Designing an antibody Fv against a lipoyl-binding domain-containing protein

Our target is a lipoyl-binding domain-containing protein from Desulfobulbaceae, and the sequence we work with is: MITVNNQTYNVTVALADGSQVPTAGGITVAPAAAAAPEKEGTDVDAPTPGNIIKILVDVGENVVVNQPLVVMEAMKMESEVNAPCAGKILAIHVGAGDAVQASESLLTIG

Our starting antibody Fv, with VH and VL each numbered sequentially, is: VH: QVQLQQSGAELVKPGASVKLSCKASGYTFTTYNMYWVKQRPGQGLEWIGEIEPLKGIANFNEKFKSKATLTVDKSSSTAYMQLSSLTSEDSAVYYCTREPNHRYWGQGTLVTVSA VL: DIQMTQSPASLSVSVGETVTITCRASENILILLAWYQQKQGKSPQLLVYAVSNLKDGVPSRFSGSGSGTQYSLKINSLQSEDFGSYYCQHYLRDPYTFGGGTKLEIK

Predicted complex (target, then binder):
Amino acid sequence: MITVNNQTYNVTVALADGSQVPTAGGITVAPAAAAAPEKEGTDVDAPTPGNIIKILVDVGENVVVNQPLVVMEAMKMESEVNAPCAGKILAIHVGAGDAVQASESLLTIG
Amino acid sequence: QVQLQQSGAELVKPGASVKLSCKASGYTFTTYNMYWVKQRPGQGLEWIGEIEPLKGIANFNEKFKSKATLTVDKSSSTAYMQLSSLTSEDSAVYYCTREPNHRYWGQGTLVTVSA
Amino acid sequence: DIQMTQSPASLSVSVGETVTITCRASENILILLAWYQQKQGKSPQLLVYAVSNLKDGVPSRFSGSGSGTQYSLKINSLQSEDFGSYYCQHYLRDPYTFGGGTKLEIK
């Protein structure tokens, strides 16, 4: 960590390249991260902790706004997680029977 | 891509049991439930039940609850349905289909119950 | 259980005609309805899900509509490959029951 000040509040540990870099000396600690192709997409996150009961869509499907995507169970109640936007299902990150935490990404729409 | 390959035709006697298989490929087996459907000759479709592959939990149409048993083998990505105490009313084609919306279907397994 | 009442049970029509098949649910199924086509000797195949969404590869002459308890499948300008049996199904909660089917035959 290069930033000093009351270390408890500035958690930007820019150990890496934009952050602490020697000028002409190489940075041996910063491995070049292979940039995965970035694709714009909207993650659909779990609104609460719970269990995945069923998945209502498949990868490659086109969906419309508010279309049910996943059925979850939280504390005795089943509820649907609906599409926040129209688009194509790019990836599904969970399966039936999985336990998930709040804000965990369930699938990605692009 | 997604394929559901079912076991071959069965000729069985009344009172016996039969175990049908459905091997899945082209997707992660535990992502989706597997459904089973019955179709007697010249008749419509009946939903038998479903199984969640991760935990092996099954739910049944009440009509089939004492007739059918559903299991999975996750290591081989294969779902099974056992039919017990066979009668002539059990002679049918049986399909496995994958959630959601019965989107993919196996080719069907003909079961013939004959004395 | 949710009962699905499908009509007509059979139709005899010519290539090029437009047909409508209807499906009534015994209770509101919240647009969770699918349509399947089954050709003689083959497995059923999904055509439409969530009332109006065509599965990839399904020709645009097929369309679904409806809400609540009343749903329909429309086939415009029938082609020879469209003859066979059609089934509706709800998928709101188990058991996921099918309609009784509609046999579509060449006149």

Every structure and binding outcome here is a computational prediction, not a measured result.

We begin with VH Arg103Ile and VL Leu32Ser. Our calculations indicate that the pair disfavors complex formation. One mutation removes a charge from CDR-H3 and the other a hydrophobic side chain from CDR-L1, but neither this design nor the start can be placed reliably on the target, so contacts offer no explanation. The start remains the running best.

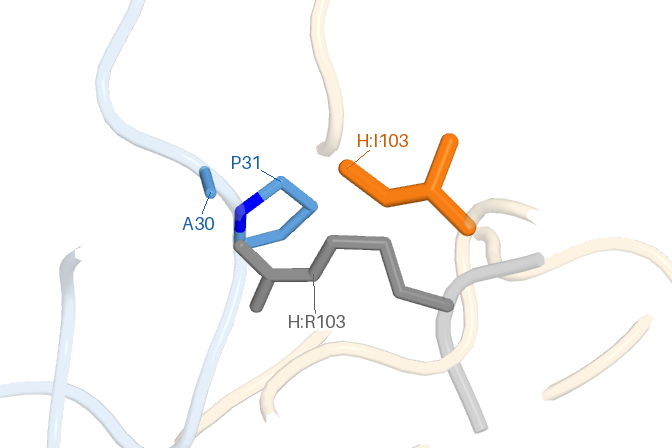
VH Arg103Ile near target Ala30 and Pro31, with the old binder laid onto the new pose, the old side chain gray, the new one orange and target residues blue. Only one of the repeated predictions is pictured each time, with dashes for its possible hydrogen bonds; only those that persist from model to model count as bonds in the text.

Next come VL Tyr49Arg, in the framework, and VL Asn53Leu, in CDR-L2. Following these mutations, predicted binding is essentially unaltered. The model still finds no convincing way to seat the antibody, and we keep neither.

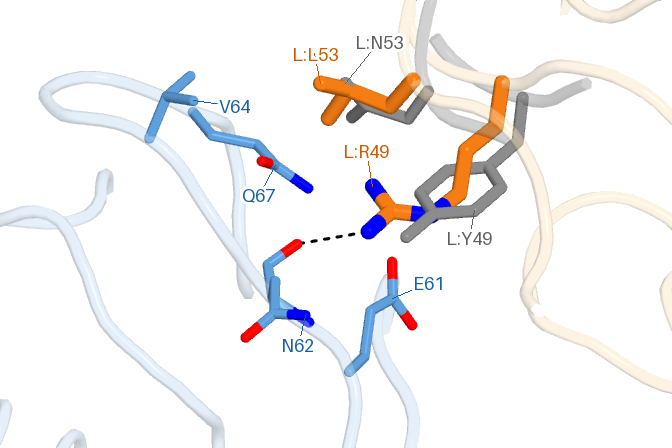
VL Tyr49Arg and Asn53Leu with target Glu61, Asn62, Val64 and Gln67.

Now take VH Tyr32His, in CDR-H1, with VH Tyr104Phe, in CDR-H3. Against the running best, this design likely loses on predicted binding. Both positions give up a tyrosine hydroxyl, but the complex is too uncertain to show whether that matters. We stay with the start.

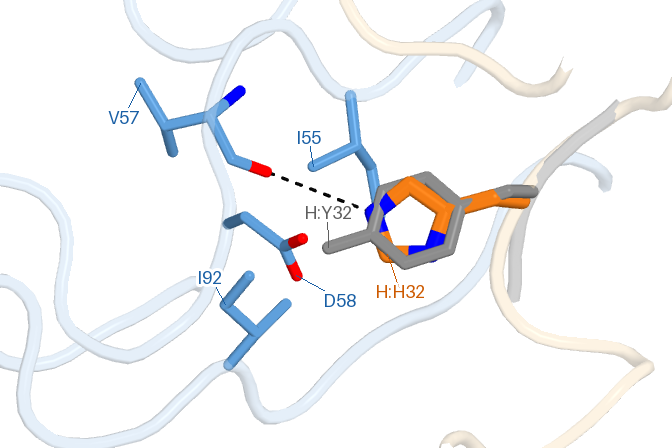
VH Tyr32His with target Ile55, Val57, Asp58 and Ile92.

We turn to VH Glu52Met, in CDR-H2. Predicted binding by this variant surpasses that of the running best, and a well-defined complex emerges. The methionine rests against target Ile53, Ala96 and Gly97. That nonpolar patch offers little to compensate a buried glutamate, so a flexible hydrophobic side chain plausibly suits it better. This becomes the running best.

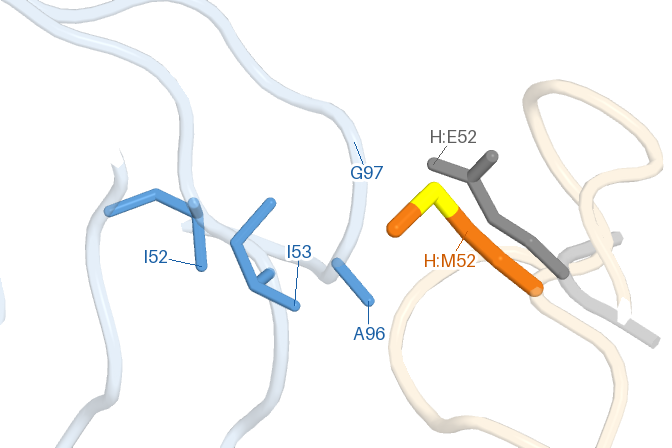
VH Glu52Met with target Ile52, Ile53, Ala96 and Gly97.

Should we add VH Asn101His, in CDR-H3, recognition of the target is predicted to improve. The asparagine only grazes target Glu61, whereas the larger histidine lies against it and forms a hydrogen bond, which suggests that the extra reach helps. Elsewhere, VH Lys55 gains a hydrogen bond to the backbone of target Gly97. We carry the histidine forward.

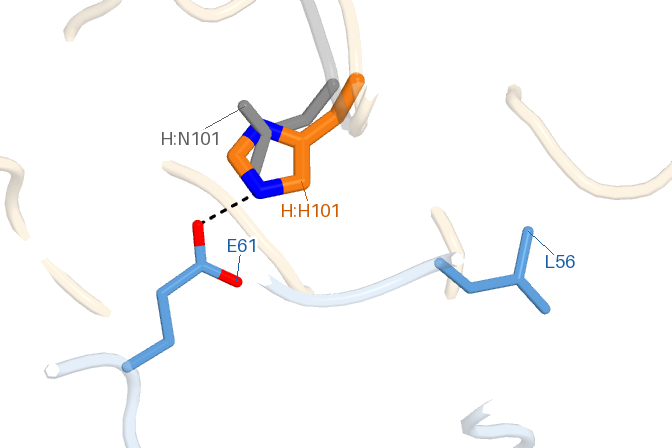
VH Asn101His with target Leu56 and Glu61.

The next design pairs VH Asn33Asp, in CDR-H1, with VL Asp94Val, in CDR-L3. Our calculations indicate that it strongly disfavors complex formation. In the running best, VH Asn33 hydrogen-bonds to the backbone of target Ile53, and VL Asp94 forms a salt bridge with target Lys54. Aspartate lacks the amide's hydrogen-bond donor and valine has no charge, so either could explain why the antibody no longer settles into place. We discard both.

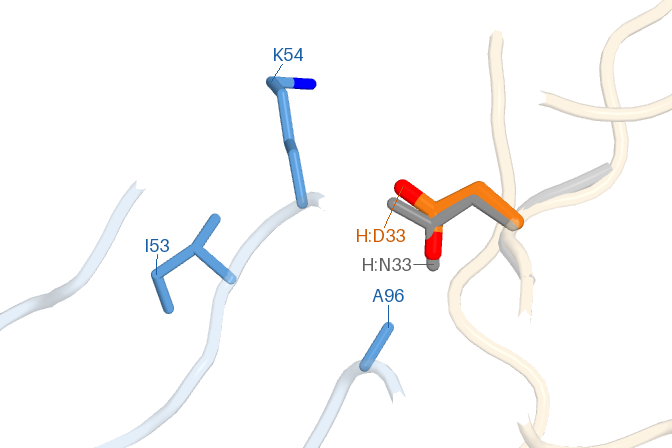
VH Asn33Asp, laid onto the earlier design's pose, with target Ile53, Lys54 and Ala96.

Consider VH Tyr32Leu, Asn33Leu and Glu50Phe together with VL Tyr49Leu. Following these mutations, modelled binding is greatly reduced. All three VH positions still touch the target, but they lose, respectively, the hydrogen bond to target Asp58, the bond to the Ile53 backbone and a salt bridge with Lys54. VL Leu49 loses the tyrosine's bond to the target Asn62 backbone and hardly reaches Glu61. The antibody also shifts, pulling VL Ile31 off target Gln67 and breaking the bond from VL Asn53 to target Asn62. Hydrophobic contact seems a poor substitute for this polar network, and the running best stands.

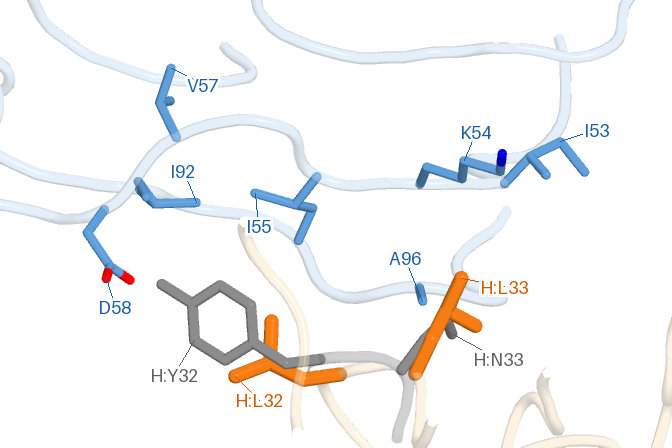
VH Tyr32Leu and Asn33Leu with target Ile53, Lys54, Ile55, Asp58 and Ala96.

Back in CDR-H2, we have VH Leu54Asn. Against the running best, it likely ties on predicted binding. Leucine sits against target Gly97, while asparagine lightly brushes Ala96, Gly97 and Asp98. The leucine's contact appears replaceable, but with nothing gained we leave it in place.

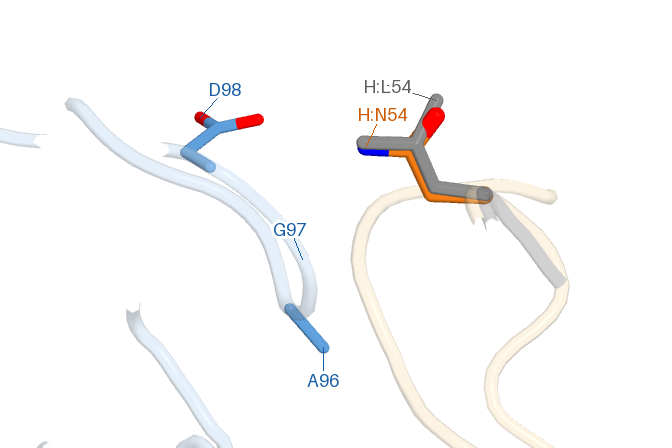
VH Leu54Asn with target Ala96, Gly97 and Asp98.

Now we combine VH Glu99Asp and Pro100Gly, in CDR-H3, with VL Leu32Val and Tyr96Gln. Computed binding by this variant exceeds that of the running best. The shorter VH Asp99 gives up glutamate's hydrogen bond to the target Ile55 backbone, but VH Gly100 now bonds to Ile55 main chain to main chain. Proline, which lay against target Leu56, Val57 and Asp58, is rigid and has no backbone NH, so glycine may be what permits this pairing.

VL Val32 retains contact with target Pro68, while VL Gln96 loses the tyrosine's bond to target Lys54. Elsewhere, VH Tyr32 gains a bond to the target Val57 backbone, and VL Leu30 and Leu92 reach target Glu80. We cannot credit any one mutation, and all four go forward.

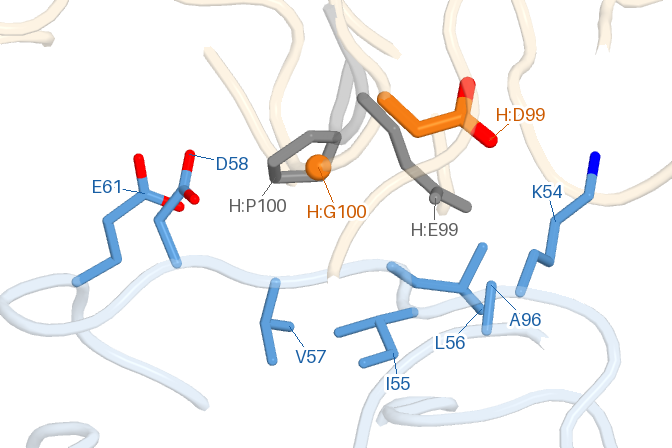
VH Pro100Gly and Glu99Asp with target Lys54, Ile55, Leu56, Val57 and Asp58.

Should we make VH Arg103Tyr along with VL Ile31Ser, Leu92Asp and Arg93Thr, recognition is expected to deteriorate. In CDR-L3, Leu92 had covered target Pro68 and Glu80, and Arg93 had formed a salt bridge with that glutamate. Now the bridge is gone and VL Asp92 puts a negative charge beside it, probably causing repulsion. VL Ser31 lets go of target Gln67, VL Leu30 loses its contacts, and VH Tyr103 finds no lasting partner. We keep none of these.

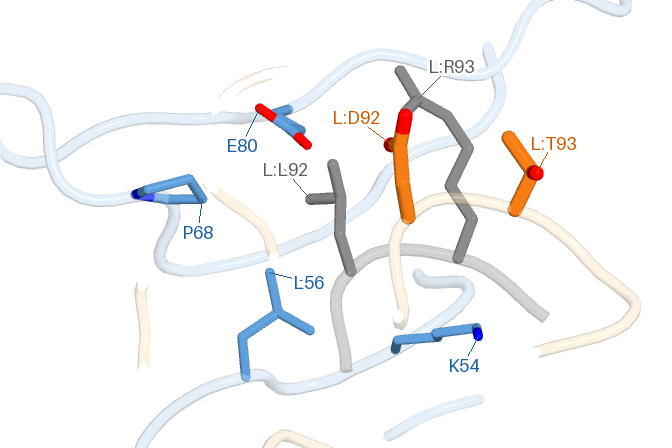
VL Leu92Asp and Arg93Thr with target Lys54, Leu56, Pro68 and Glu80.

Next are VH Thr31Leu, Tyr32Trp, Glu50Gln and Arg98Leu. By our calculations, they weigh heavily against complex formation, and no reliable arrangement remains. Two salt bridges lose their binder-side charge: VH Glu50 to target Lys54, and VH Arg98 to target Asp58. Larger side chains may also crowd CDR-H1, where Thr31 had fitted against target Gly95 and Ala96, and Tyr32 against target Ile55. We cannot separate these effects, and we drop the design.

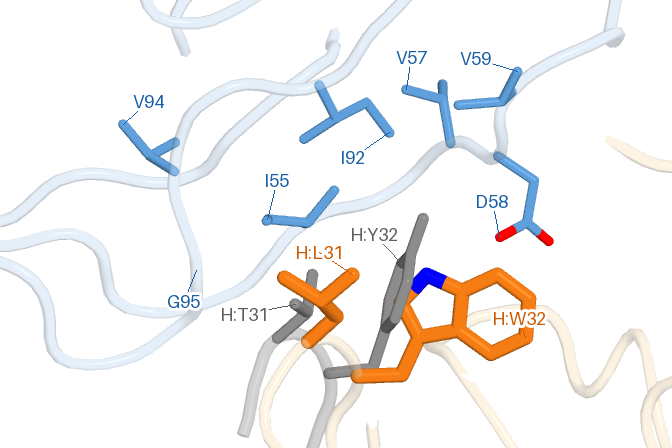
VH Tyr32Trp and Thr31Leu, laid onto the earlier design's pose, with target Ile55, Val57, Asp58 and Gly95.

Another design joins VH Asn33Leu and Tyr104Phe with VL Ile31Val and Tyr91Trp. After these mutations, predicted binding falls sharply. VH Leu33 touches target Lys54 but cannot make the asparagine's bond to the Ile53 backbone, and VL Val31 falls short of target Gln67. VH Phe104 skims target Asp58 as before, while VL Trp91 gains a bond to the target Leu56 backbone. We set this aside. Three designs replacing VH Asn33 have now fared far worse, which points to its importance, although none changes it alone.

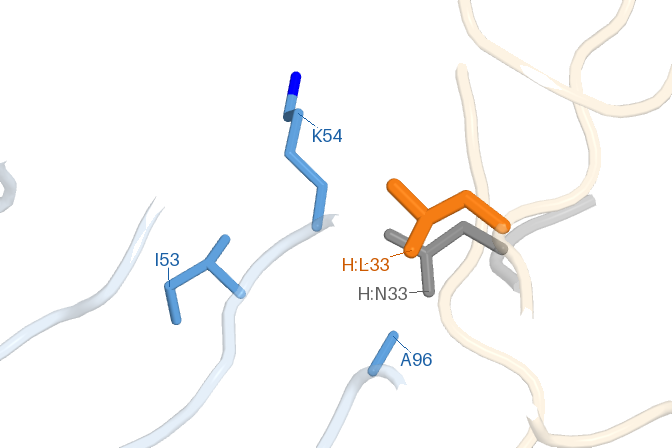
VH Asn33Leu with target Ile53, Lys54 and Ala96.

Take VH Arg103Gln with VL Lys55Ala, in CDR-L2. Against the running best, the pair likely wins on predicted binding. Direct contacts explain little: the arginine only brushed target Asp58 and Val59, and the lysine and both replacements make no persistent contact. VH His101 does come to rest on target Asp58, so the benefit may be indirect, through how CDR-H3 sits. Both mutations join the running best.

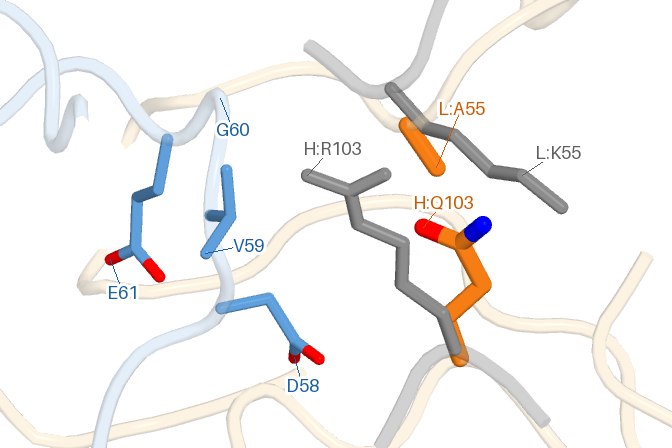
VH Arg103Gln and VL Lys55Ala with target Asp58, Val59, Gly60 and Glu61.

In CDR-L1, we try VL Leu30Val. Modelled binding by this variant resembles that of the running best. The shorter valine keeps target Pro68 but no longer reaches Glu80, suggesting that this particular contact adds little. The leucine stays.

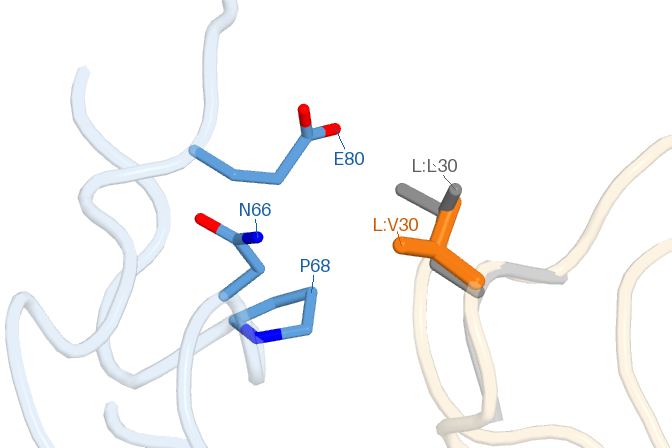
VL Leu30Val with target Asn66, Pro68 and Glu80.

Should we introduce VH Met52Trp, Lys55Thr, Gly100Trp and His101Ile, recognition is predicted to deteriorate severely, and the model can no longer place the antibody with confidence. The tryptophans may be too bulky where methionine met the nonpolar patch and glycine approached target Ile55. Threonine is probably too short to copy the lysine's bond to target Gly97, and isoleucine's side chain cannot hydrogen-bond to target Glu61. None goes forward.

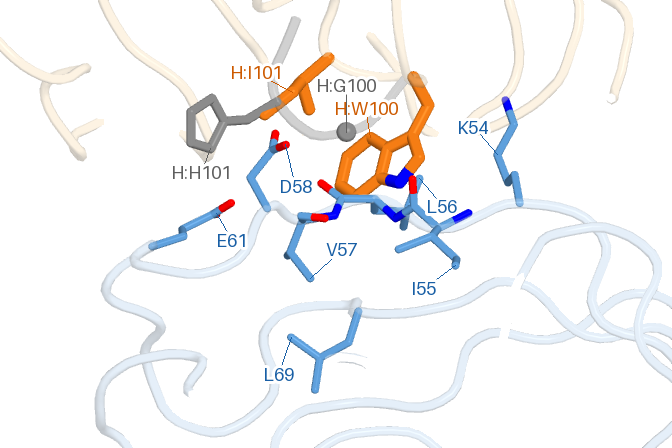
VH Gly100Trp and His101Ile, laid onto the earlier design's pose, with target Ile55, Leu56, Asp58 and Glu61.

Now consider VH Leu54Ile with VL Tyr91Phe. Our calculations indicate that they disfavor complex formation. VL Phe91 makes firmer contact with target Leu56 than tyrosine did, but VH Ile54 only skims target Ala96, Gly97 and Asp98, and neighboring VH Lys55 loses its bond to the target Gly97 backbone. Isoleucine's branch near the main chain may disturb CDR-H2, though the two mutations are not tested apart. We keep neither.

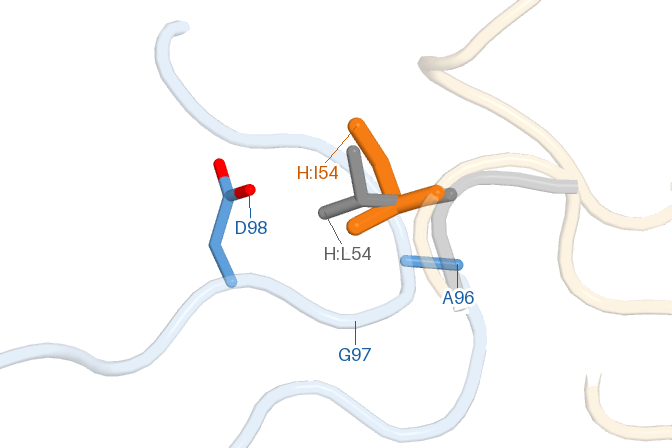
VH Leu54Ile with target Ala96, Gly97 and Asp98.

Following VH Gly100Asp on its own, computed binding is reduced. The main-chain bond to target Ile55 disappears, the new carboxylate sits near target Asp58 and Glu61, and VH His101 no longer rests on Asp58. VH Asp99 gains a salt bridge with target Lys54, apparently too little to offset the lost bond and the likely repulsion. Glycine stays.

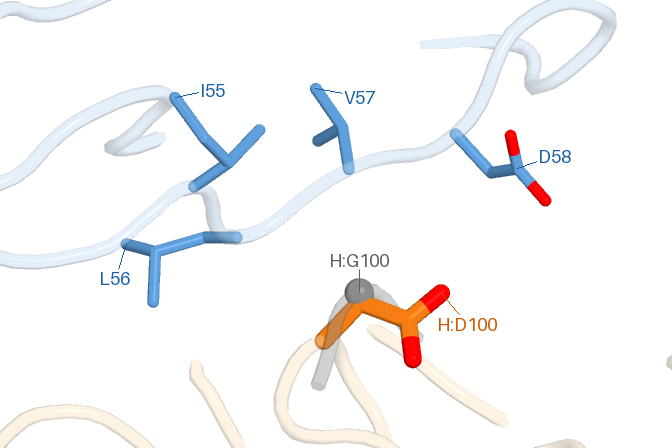
VH Gly100Asp with target Ile55, Leu56, Val57 and Asp58.

The best design overall therefore carries VH Glu52Met, Glu99Asp, Pro100Gly, Asn101His and Arg103Gln, with VL Leu32Val, Lys55Ala and Tyr96Gln. It is predicted to bind far better than the start, through a confidently modelled interface.

Its sequence is: VH: QVQLQQSGAELVKPGASVKLSCKASGYTFTTYNMYWVKQRPGQGLEWIGEIMPLKGIANFNEKFKSKATLTVDKSSSTAYMQLSSLTSEDSAVYYCTRDGHHQYWGQGTLVTVSA VL: DIQMTQSPASLSVSVGETVTITCRASENILIVLAWYQQKQGKSPQLLVYAVSNLADGVPSRFSGSGSGTQYSLKINSLQSEDFGSYYCQHYLRDPQTFGGGTKLEIK

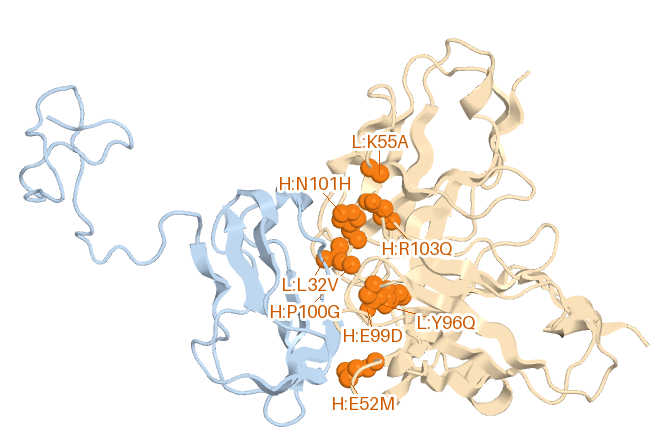
The whole final complex, with the target pale blue, the binder pale orange and side chains that differ from the start as orange spheres.

So what does this target want? The clearest lessons come from single mutations. The predictions favor hydrophobic methionine at VH 52 against target Ile53, Ala96 and Gly97, histidine at VH 101 to bond with target Glu61, and glycine over aspartate at VH 100, where the main chain pairs with target Ile55.

Less directly, they favor keeping VH Thr31, Tyr32, Asn33 and Lys55 and VL Asn53 for their hydrogen bonds to the target's backbone. They favor complementary charges: VH Glu50 and VL Asp94 for target Lys54, VH Arg98 for target Asp58, and VL Arg93 for target Glu80. Aliphatic side chains at VL 30, 31, 32 and 92 cover target Gln67 and Pro68, and VL Tyr49 lies against target Glu61. There is some latitude, since asparagine at VH 54 and valine at VL 30 each make little predicted difference.

The predictions go against designs that put acids beside target Asp58, Glu61 or Glu80, crowd the close-fitting VH loops with tryptophan, or trade hydrogen bonds and salt bridges for hydrophobic contact alone.